# Reading the interface of a nanobody against a viral glutaredoxin

The starting design is a nanobody with no reliably predicted position on its target, a glutaredoxin from an unclassified Caudoviricetes virus. All structures and binding changes here come from a computer model's assessment of predicted interfaces, not from experiments.

Target sequence: MKGNIRIYGIENIATELAHALCDMAGVTPVKLLLNEHFKEETAIAIVDANYHETGYPIIFCGSKYLGGVDELRELLKNKC

Starting nanobody: QVQLQESGGGLVQAGGSLRLSCAASGYQLSLDVMGWYRQAPGKEREFVAAISREGWTTYADSVKGRFTISRDNAKNTVYLQMNSLKPEDTAVYYCAAQGSRGTYEQYWGQGTQVTVSS

The predicted pose of the binder on its target:
């Protein structure tokens, strides 16, 4: 089964969409918010290490980098 | 440096329809998720609908079955088709979009008024 979904986000429409996807799938993600649970420097490091191209949110399954909202949807669709 | 411009708002009778458009412009424009929020007088801004770069959609429960979001990536434009409008849909509707790569910003339009009379 999938590891815990972790969502590094901000207050934006894409992060809300990622949260909504998890809710619709019956999955409770770890929700991380900029300046509350992580700092911009952490986000930059994650972006650089994974060649992330879609801004916030940045999404992992366990330790595995997924990407953004579209990659999350594909994970939830195929494994739920 | 992205500008979002909404259009299509106005006054409509309950049961009617409106189609909102939001065109994005900017140099080397790159957008991921686009969508719509609304804010009624005396209430907090609330999510209405979103559409991903690849075209999948989600909606607030209050508008499901009545509103349809779509986008034209070649024109960097998102649309909201609003059918079966109710007085409760009266609000300022804001376009929202997330920039891609290197930006952690959400861009907002200036808003367009939708008024649904009973």
């Amino acid at each position: 089964m999938k590891g815990n979904i972790r969502i590094y986000g901000i207050e934006n429409i894409a992060t809300e969409l990622a949260h909504a996807l998890c809710d619709m799938a019956g999955v409770t993600p770890v929700k991380l918010l900029l300046n509350e649970h992580f700092k911009e420097e952490t986000a930059i490091a994650i972006v650089d290490a994974n060649y992330h191209e879609t801004g916030y949110p940045i999404i992992f399954c366990g330790s595995k980098y997924l990407g953004g909202v579209d990659e999350l949807r594909e994970l939830l669709k195929n494994k739920c | 440096q992205v500008q979002l411009q909404e259009s299509g708002g106005g006054l409509v009778q309950a049961g009617g329809s409106l189609r909102l458009s939001c065109a994005a412009s900017g140099y080397q424009l790159s957008l991921d998720v686009m969508g719509w929020y609304r804010q009624a007088p005396g209430k907090e801004r609330e999510f209405v609908a979103a559409i991903s770069r690849e075209g999948w959609t989600t909606y607030a429960d209050s508008v499901k079955g009545r509103f349809t979001i779509s986008r034209d990536n070649a024109k960097n434009t998102v649309y909201l088709q609003m059918n079966s409008l109710k007085p409760e849909d009266t609000a300022v509707y804001y376009c929202a979009a997330q920039g891609s790569r290197g930006t952690y910003e959400q861009y907002w339009g200036q808003g367009t008024q939708v008024t649904v009379s009973s």

Residues are numbered sequentially along each chain, not by an antibody scheme. Every mutation is in the nanobody, and each variant is built on and compared with the baseline, the best design so far.

## 1. Positions 33 and 54

What do Val33→Tyr in CDR1 and Glu54→Arg in CDR2 do together?

Computed binding is about level, so the starting design remains the baseline. The variant does adopt a pose, with Tyr33 against the target's helical Ile13, Ala14 and Leu17, while Arg54 finds no lasting partner. These contacts do not explain the lack of gain.

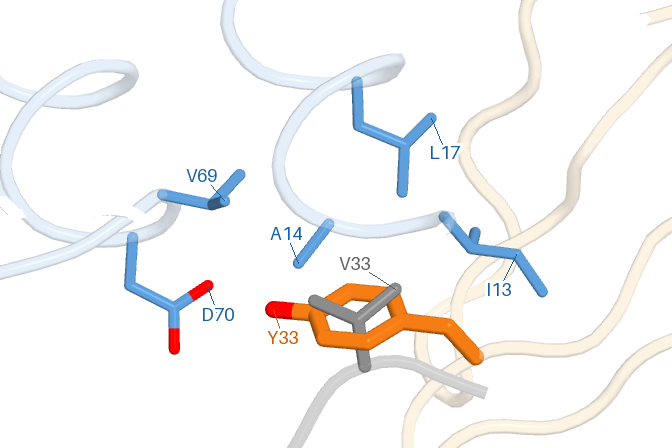
Val33→Tyr beside target Ile13, Ala14 and Leu17, with the old side chain gray, the new one orange and target residues blue. Dashes in these pictures mark polar contacts in a single prediction; a bond that most other predictions lack is treated as absent in the text.

## 2. Position 56

How does Trp56→Thr in CDR2 fare?

Predicted affinity rises, and this variant becomes the baseline. The nanobody now has a defined position, with Thr56 resting against target Leu21 and Arg73 and hydrogen-bonding to the arginine. Threonine's methyl and hydroxyl groups plausibly suit this half-greasy, half-polar spot better than a bulky indole.

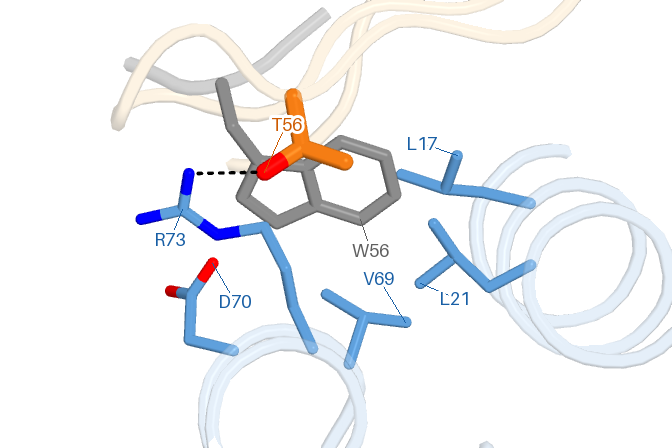
Trp56→Thr near target Leu21, Asp70 and Arg73.

## 3. Positions 35 and 50

What follows from Gly35→Thr in CDR1 with Ala50→Thr in CDR2?

Computed binding goes down sharply, and both mutations are discarded. In the baseline, Gly35 grazes target Ile13 and Ala50 lies against it, but the variant has no dependable pose. The branched threonines may crowd the isoleucine, although either could be responsible.

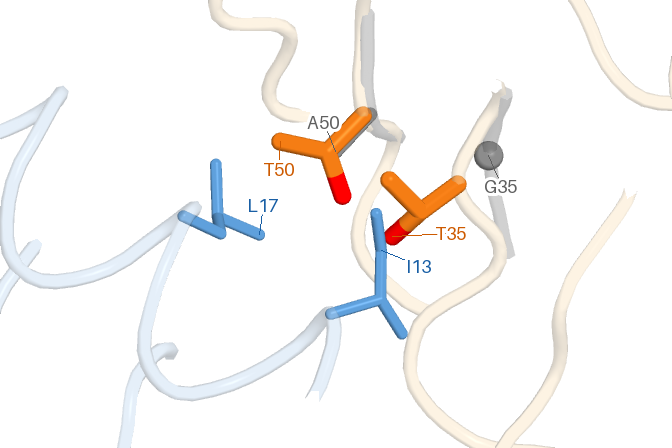
Ala50→Thr and Gly35→Thr, overlaid on the earlier design's pose, with target Ile13 and Leu17.

## 4. Position 33

What is the effect of Val33→Met?

The variant underperforms in silico, so valine stays. Val33 nestles against target Ile13, Ala14 and Leu17, whereas methionine leaves the placement uncertain. Size alone is an unlikely cause, since tyrosine reached the same patch in variant 1. Methionine's flexibility may be the drawback.

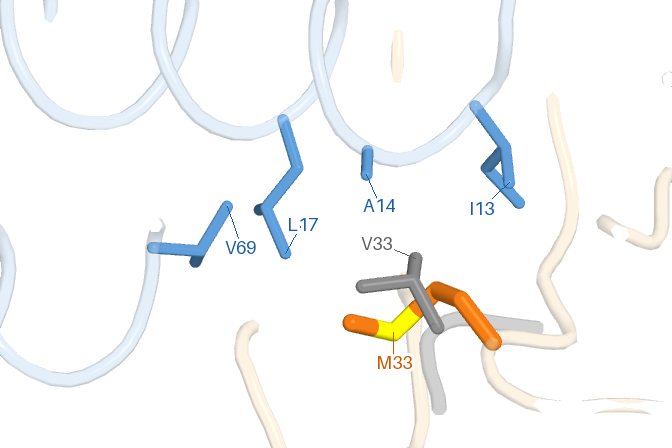
Val33→Met near target Ile13, Ala14, Leu17 and Val69.

## 5. Positions 32 and 50

How does Asp32→Gln in CDR1 combine with Ala50→Val?

Predicted affinity falls, leaving the baseline unchanged. Asp32 has no regular target partner, Ala50 contacts target Ile13, and the variant cannot be placed reliably. Crowding by valine is the likelier explanation, though the mutations are not separated.

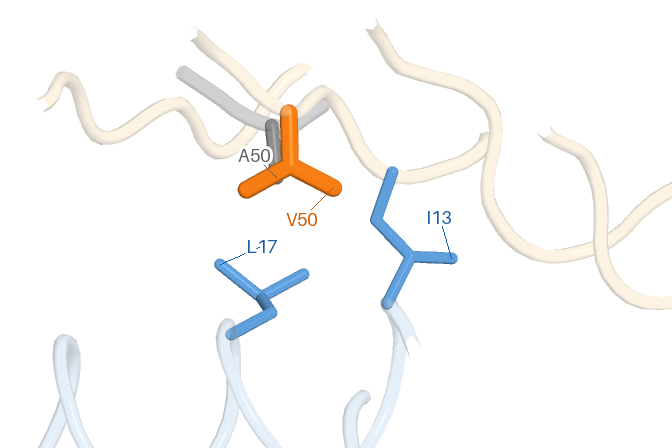
Ala50→Val beside target Ile13 and Leu17.

## 6. Position 97

What does Ala97→Leu in CDR3 do?

Computed binding holds roughly steady, and alanine is retained. Neither side chain consistently reaches the target. Elsewhere, the nanobody's Gln98 gains contact with target Asn12 while its Phe47 loses contact with target Glu16, changes that may offset each other.

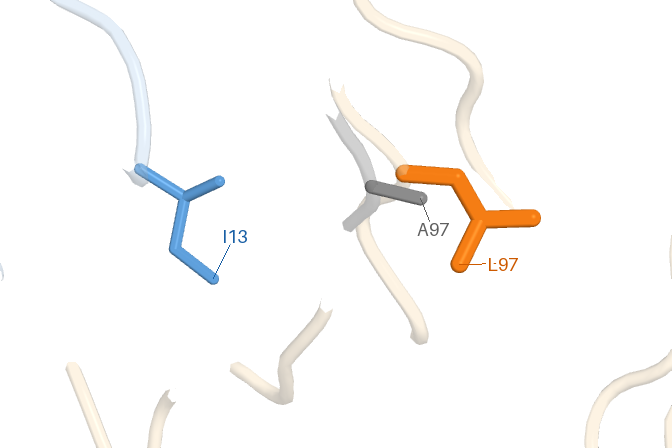
Ala97→Leu shown with target Ile13.

## 7. Positions 33 and 50

What happens when Val33→Tyr accompanies Ala50→Phe?

The pair is predicted to destabilize the complex severely and is dropped. The original residues both touch target Ile13, and with aromatic rings in their place no clear pose emerges. Tyr33 is tolerated in variant 1, on a different background, so suspicion falls mainly on Phe50.

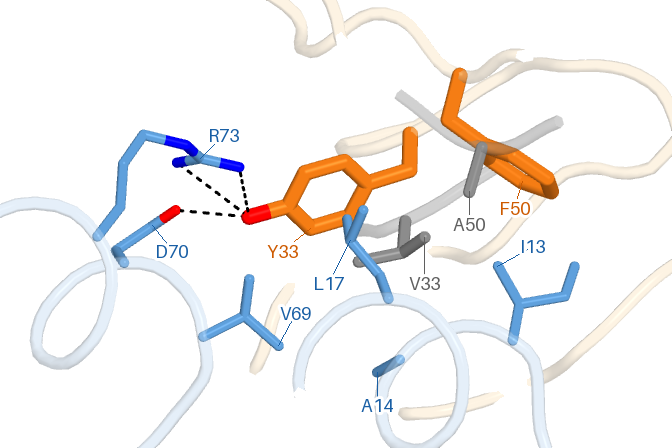
Val33→Tyr and Ala50→Phe near target Ile13, Ala14 and Leu17.

## 8. Position 96

How does the design respond to Ala96→Phe at the base of CDR3?

Predicted affinity falls steeply, so Ala96 stays. Alanine only brushes target Ile13, and phenylalanine leaves the nanobody without a settled position. A light contact need not mean spare room: the ring may collide with the target or distort the nanobody itself.

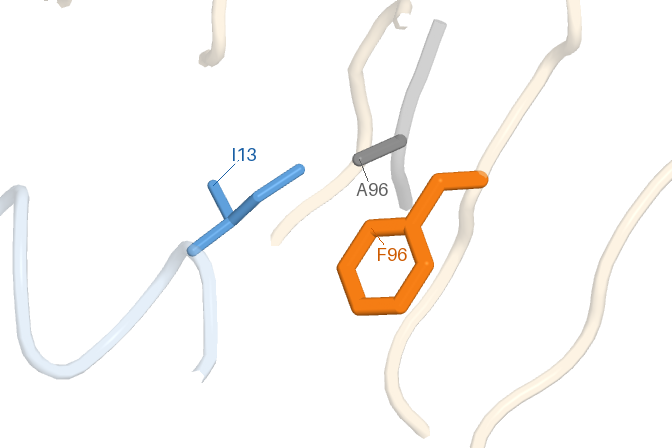
Ala96→Phe beside target Ile13.

## 9. Position 96

And what of Ala96→Tyr?

This variant also underperforms badly in silico and is set aside. Alanine's faint contact with target Ile13 again gives way to an uncertain pose. The ring fares poorly with or without a hydroxyl, which points to bulk as the problem.

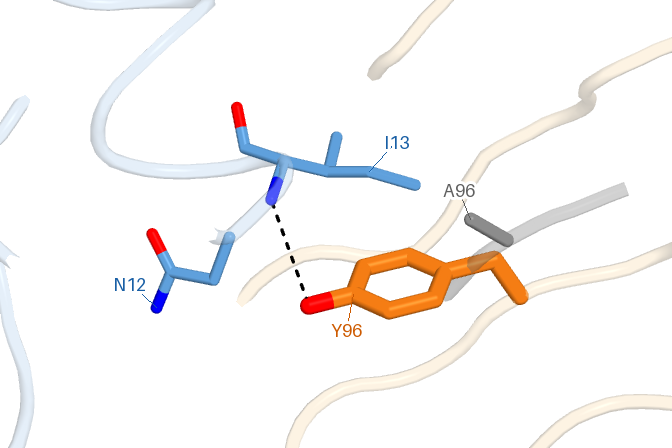
Ala96→Tyr near target Asn12 and Ile13.

## 10. Positions 35 and 54

What comes of Gly35→Met with Glu54→Asn?

Computed binding goes down a long way, and neither mutation is kept. Glu54 lies against target Asp70, so neutral asparagine might be expected to relieve charge repulsion. Yet the pose becomes unreliable, perhaps because methionine intrudes where Gly35 skirts target Ile13.

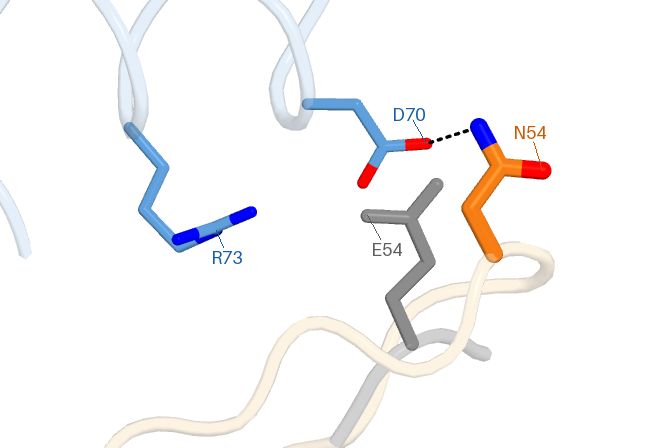
Glu54→Asn near target Asp70 and Arg73.

## 11. Positions 57 and 106

How do Thr57→Ala in CDR2 and Gln106→Asn in CDR3 perform?

The variant outperforms the baseline in silico and replaces it. Position 57 trades a glancing contact with target Met24 for similarly light ones with Leu17 and Leu21. Asn106, like glutamine, lies against target Asn12 and Ile13 and hydrogen-bonds to the Ile13 backbone.

Elsewhere, the nanobody's Arg101 gains a salt bridge with target Glu53, and its Tyr104 meets target Ile10. The shorter side chains may let the loops settle differently, but neither earns the credit alone.

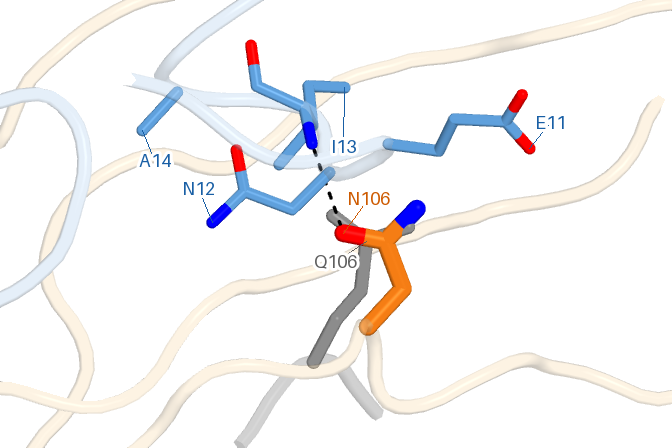
Gln106→Asn beside target Glu11, Asn12, Ile13 and Ala14.

## 12. Positions 51 and 52

What do Ile51→Tyr and Ser52→Tyr do in CDR2?

Predicted affinity falls heavily, and the baseline stands. Ile51 just reaches target Leu17, and Ser52 hydrogen-bonds to target Asp70. With the tyrosines, no trustworthy pose remains. Their bulk, the loss of serine's short-range bond, or both could be the cause.

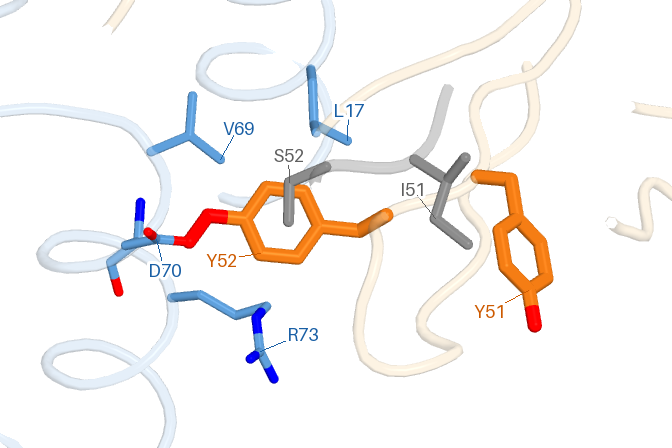
Ser52→Tyr and Ile51→Tyr near target Leu17, Val69, Asp70 and Arg73.

## 13. Positions 35 and 54

What results from Gly35→Ile with Glu54→Lys?

The combination is predicted to destabilize the complex greatly and is rejected. Lysine could in principle pair with target Asp70, which Glu54 abuts, but the nanobody loses its defined placement. Every variant enlarging Gly35 has fared very poorly, so crowding of target Ile13 may mask any benefit from the charge reversal.

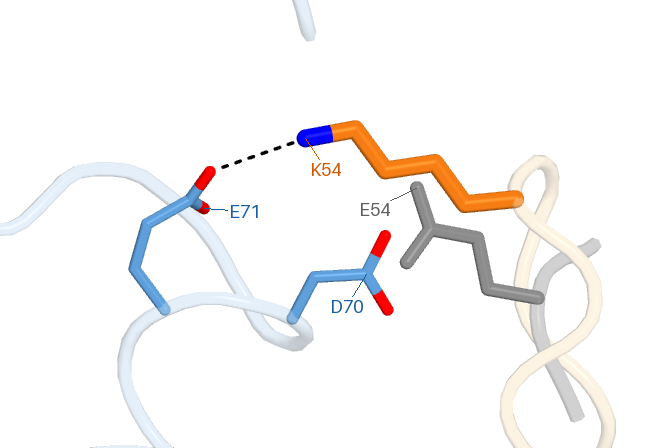
Glu54→Lys near target Asp70 and Glu71.

## 14. Position 97

What is the effect of Ala97→Gly?

Computed binding goes down markedly, so alanine remains. Both residues only skim target Ile13, but the nanobody's Ala50 loses contact with target Leu17 and its Arg101 loses the salt bridge to target Glu53. Since leucine is tolerated here, glycine's backbone freedom may be loosening CDR3.

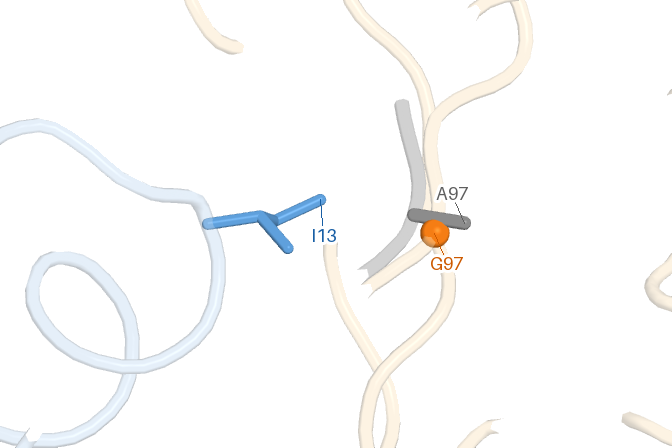
Ala97→Gly shown with target Ile13.

## 15. Positions 58 and 101

How does Thr58→Ala in CDR2 fare alongside Arg101→Phe in CDR3?

Predicted affinity rises substantially, making this the baseline. Thr58 contacts target Leu17 and Ala20, whereas Ala58 sits against Ala20 and Leu21. Phe101 gives up the salt bridge to target Glu53 and has no consistent partner, and the nanobody's Tyr104 leaves target Ile10.

In return, framework Tyr37 hydrogen-bonds to the backbone of target Ile13, and framework Phe47 leans on that residue. The smaller, nonpolar Ala58 may seat the nanobody more snugly on the helix, though its contribution is not isolated.

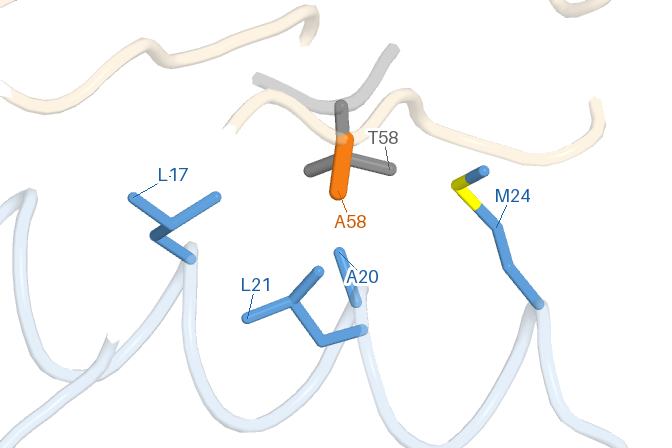
Thr58→Ala against target Leu17, Ala20, Leu21 and Met24.

## 16. Positions 59 and 104

What follows from Tyr59→Val in CDR2 with Tyr104→Gly in CDR3?

Computed binding goes up, and both mutations are carried forward. Val59, like tyrosine, only brushes target Ala20 and Met24. Gly104 keeps the backbone hydrogen bond to target Asn12 but loses the contact with target Gly55.

The nanobody's Thr103 now lies against target Tyr56, and their backbones hydrogen-bond. Removing the ring at 104 may let the loops approach, although Val59 could also contribute.

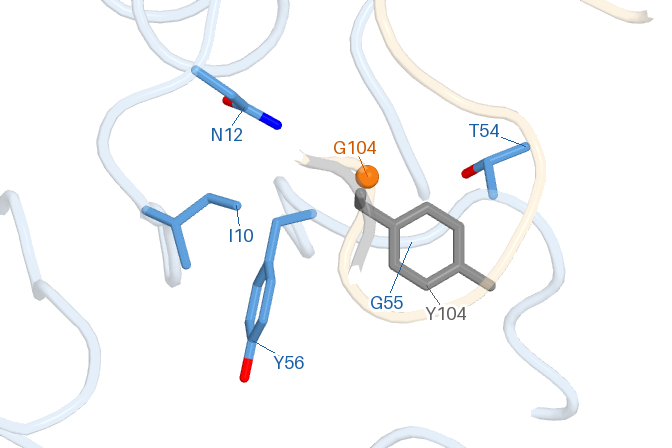
Tyr104→Gly near target Asn12, Thr54, Gly55 and Tyr56.

## What the target wants from a binder

The best design is variant 16, which far outperforms the start in silico and has a confidently predicted interface.

Final nanobody: QVQLQESGGGLVQAGGSLRLSCAASGYQLSLDVMGWYRQAPGKEREFVAAISREGTAAVADSVKGRFTISRDNAKNTVYLQMNSLKPEDTAVYYCAAQGSFGTGENYWGQGTQVTVSS

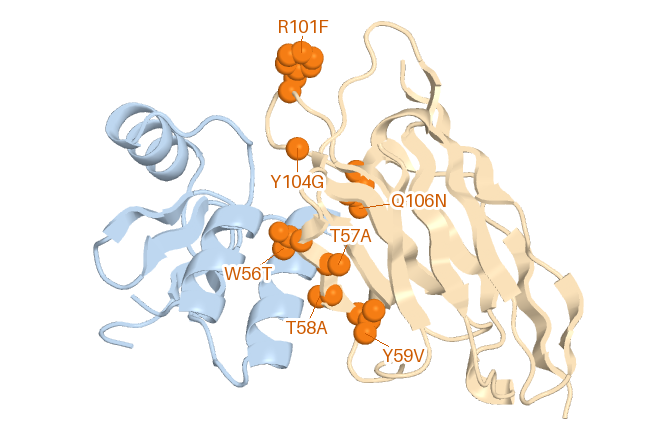
The whole final complex, with the target pale blue, the nanobody pale orange and side chains that differ from the start as orange spheres.

The predictions favor hydrophobic coverage of the target's helical face at Ile13, Leu17, Ala20 and Leu21. The nanobody supplies compact Val33, Ala50 and Ala58, together with aromatic framework residues Tyr37 and Phe47.

Around that patch, they favor short polar side chains and backbone hydrogen bonds. The nanobody's Ser52 and Thr56 bond to target Asp70, with Thr56 also resting on target Leu21 and Arg73. Its Tyr37 and Asn106 bond to the backbone of target Ile13, Gln98 and Thr103 to that of target Tyr56, and Gly104 to target Asn12. The nanobody's Glu54 and Asp61 remain near like charges on target Asp70 and Asp23, and no variant shows that relieving this helps.

The predictions argue against aromatic rings at nanobody position 96, glycine at 97 and methionine at 33. They also discourage larger residues at 35 and 50, and tyrosines at 51 and 52, though that evidence comes only from paired mutations.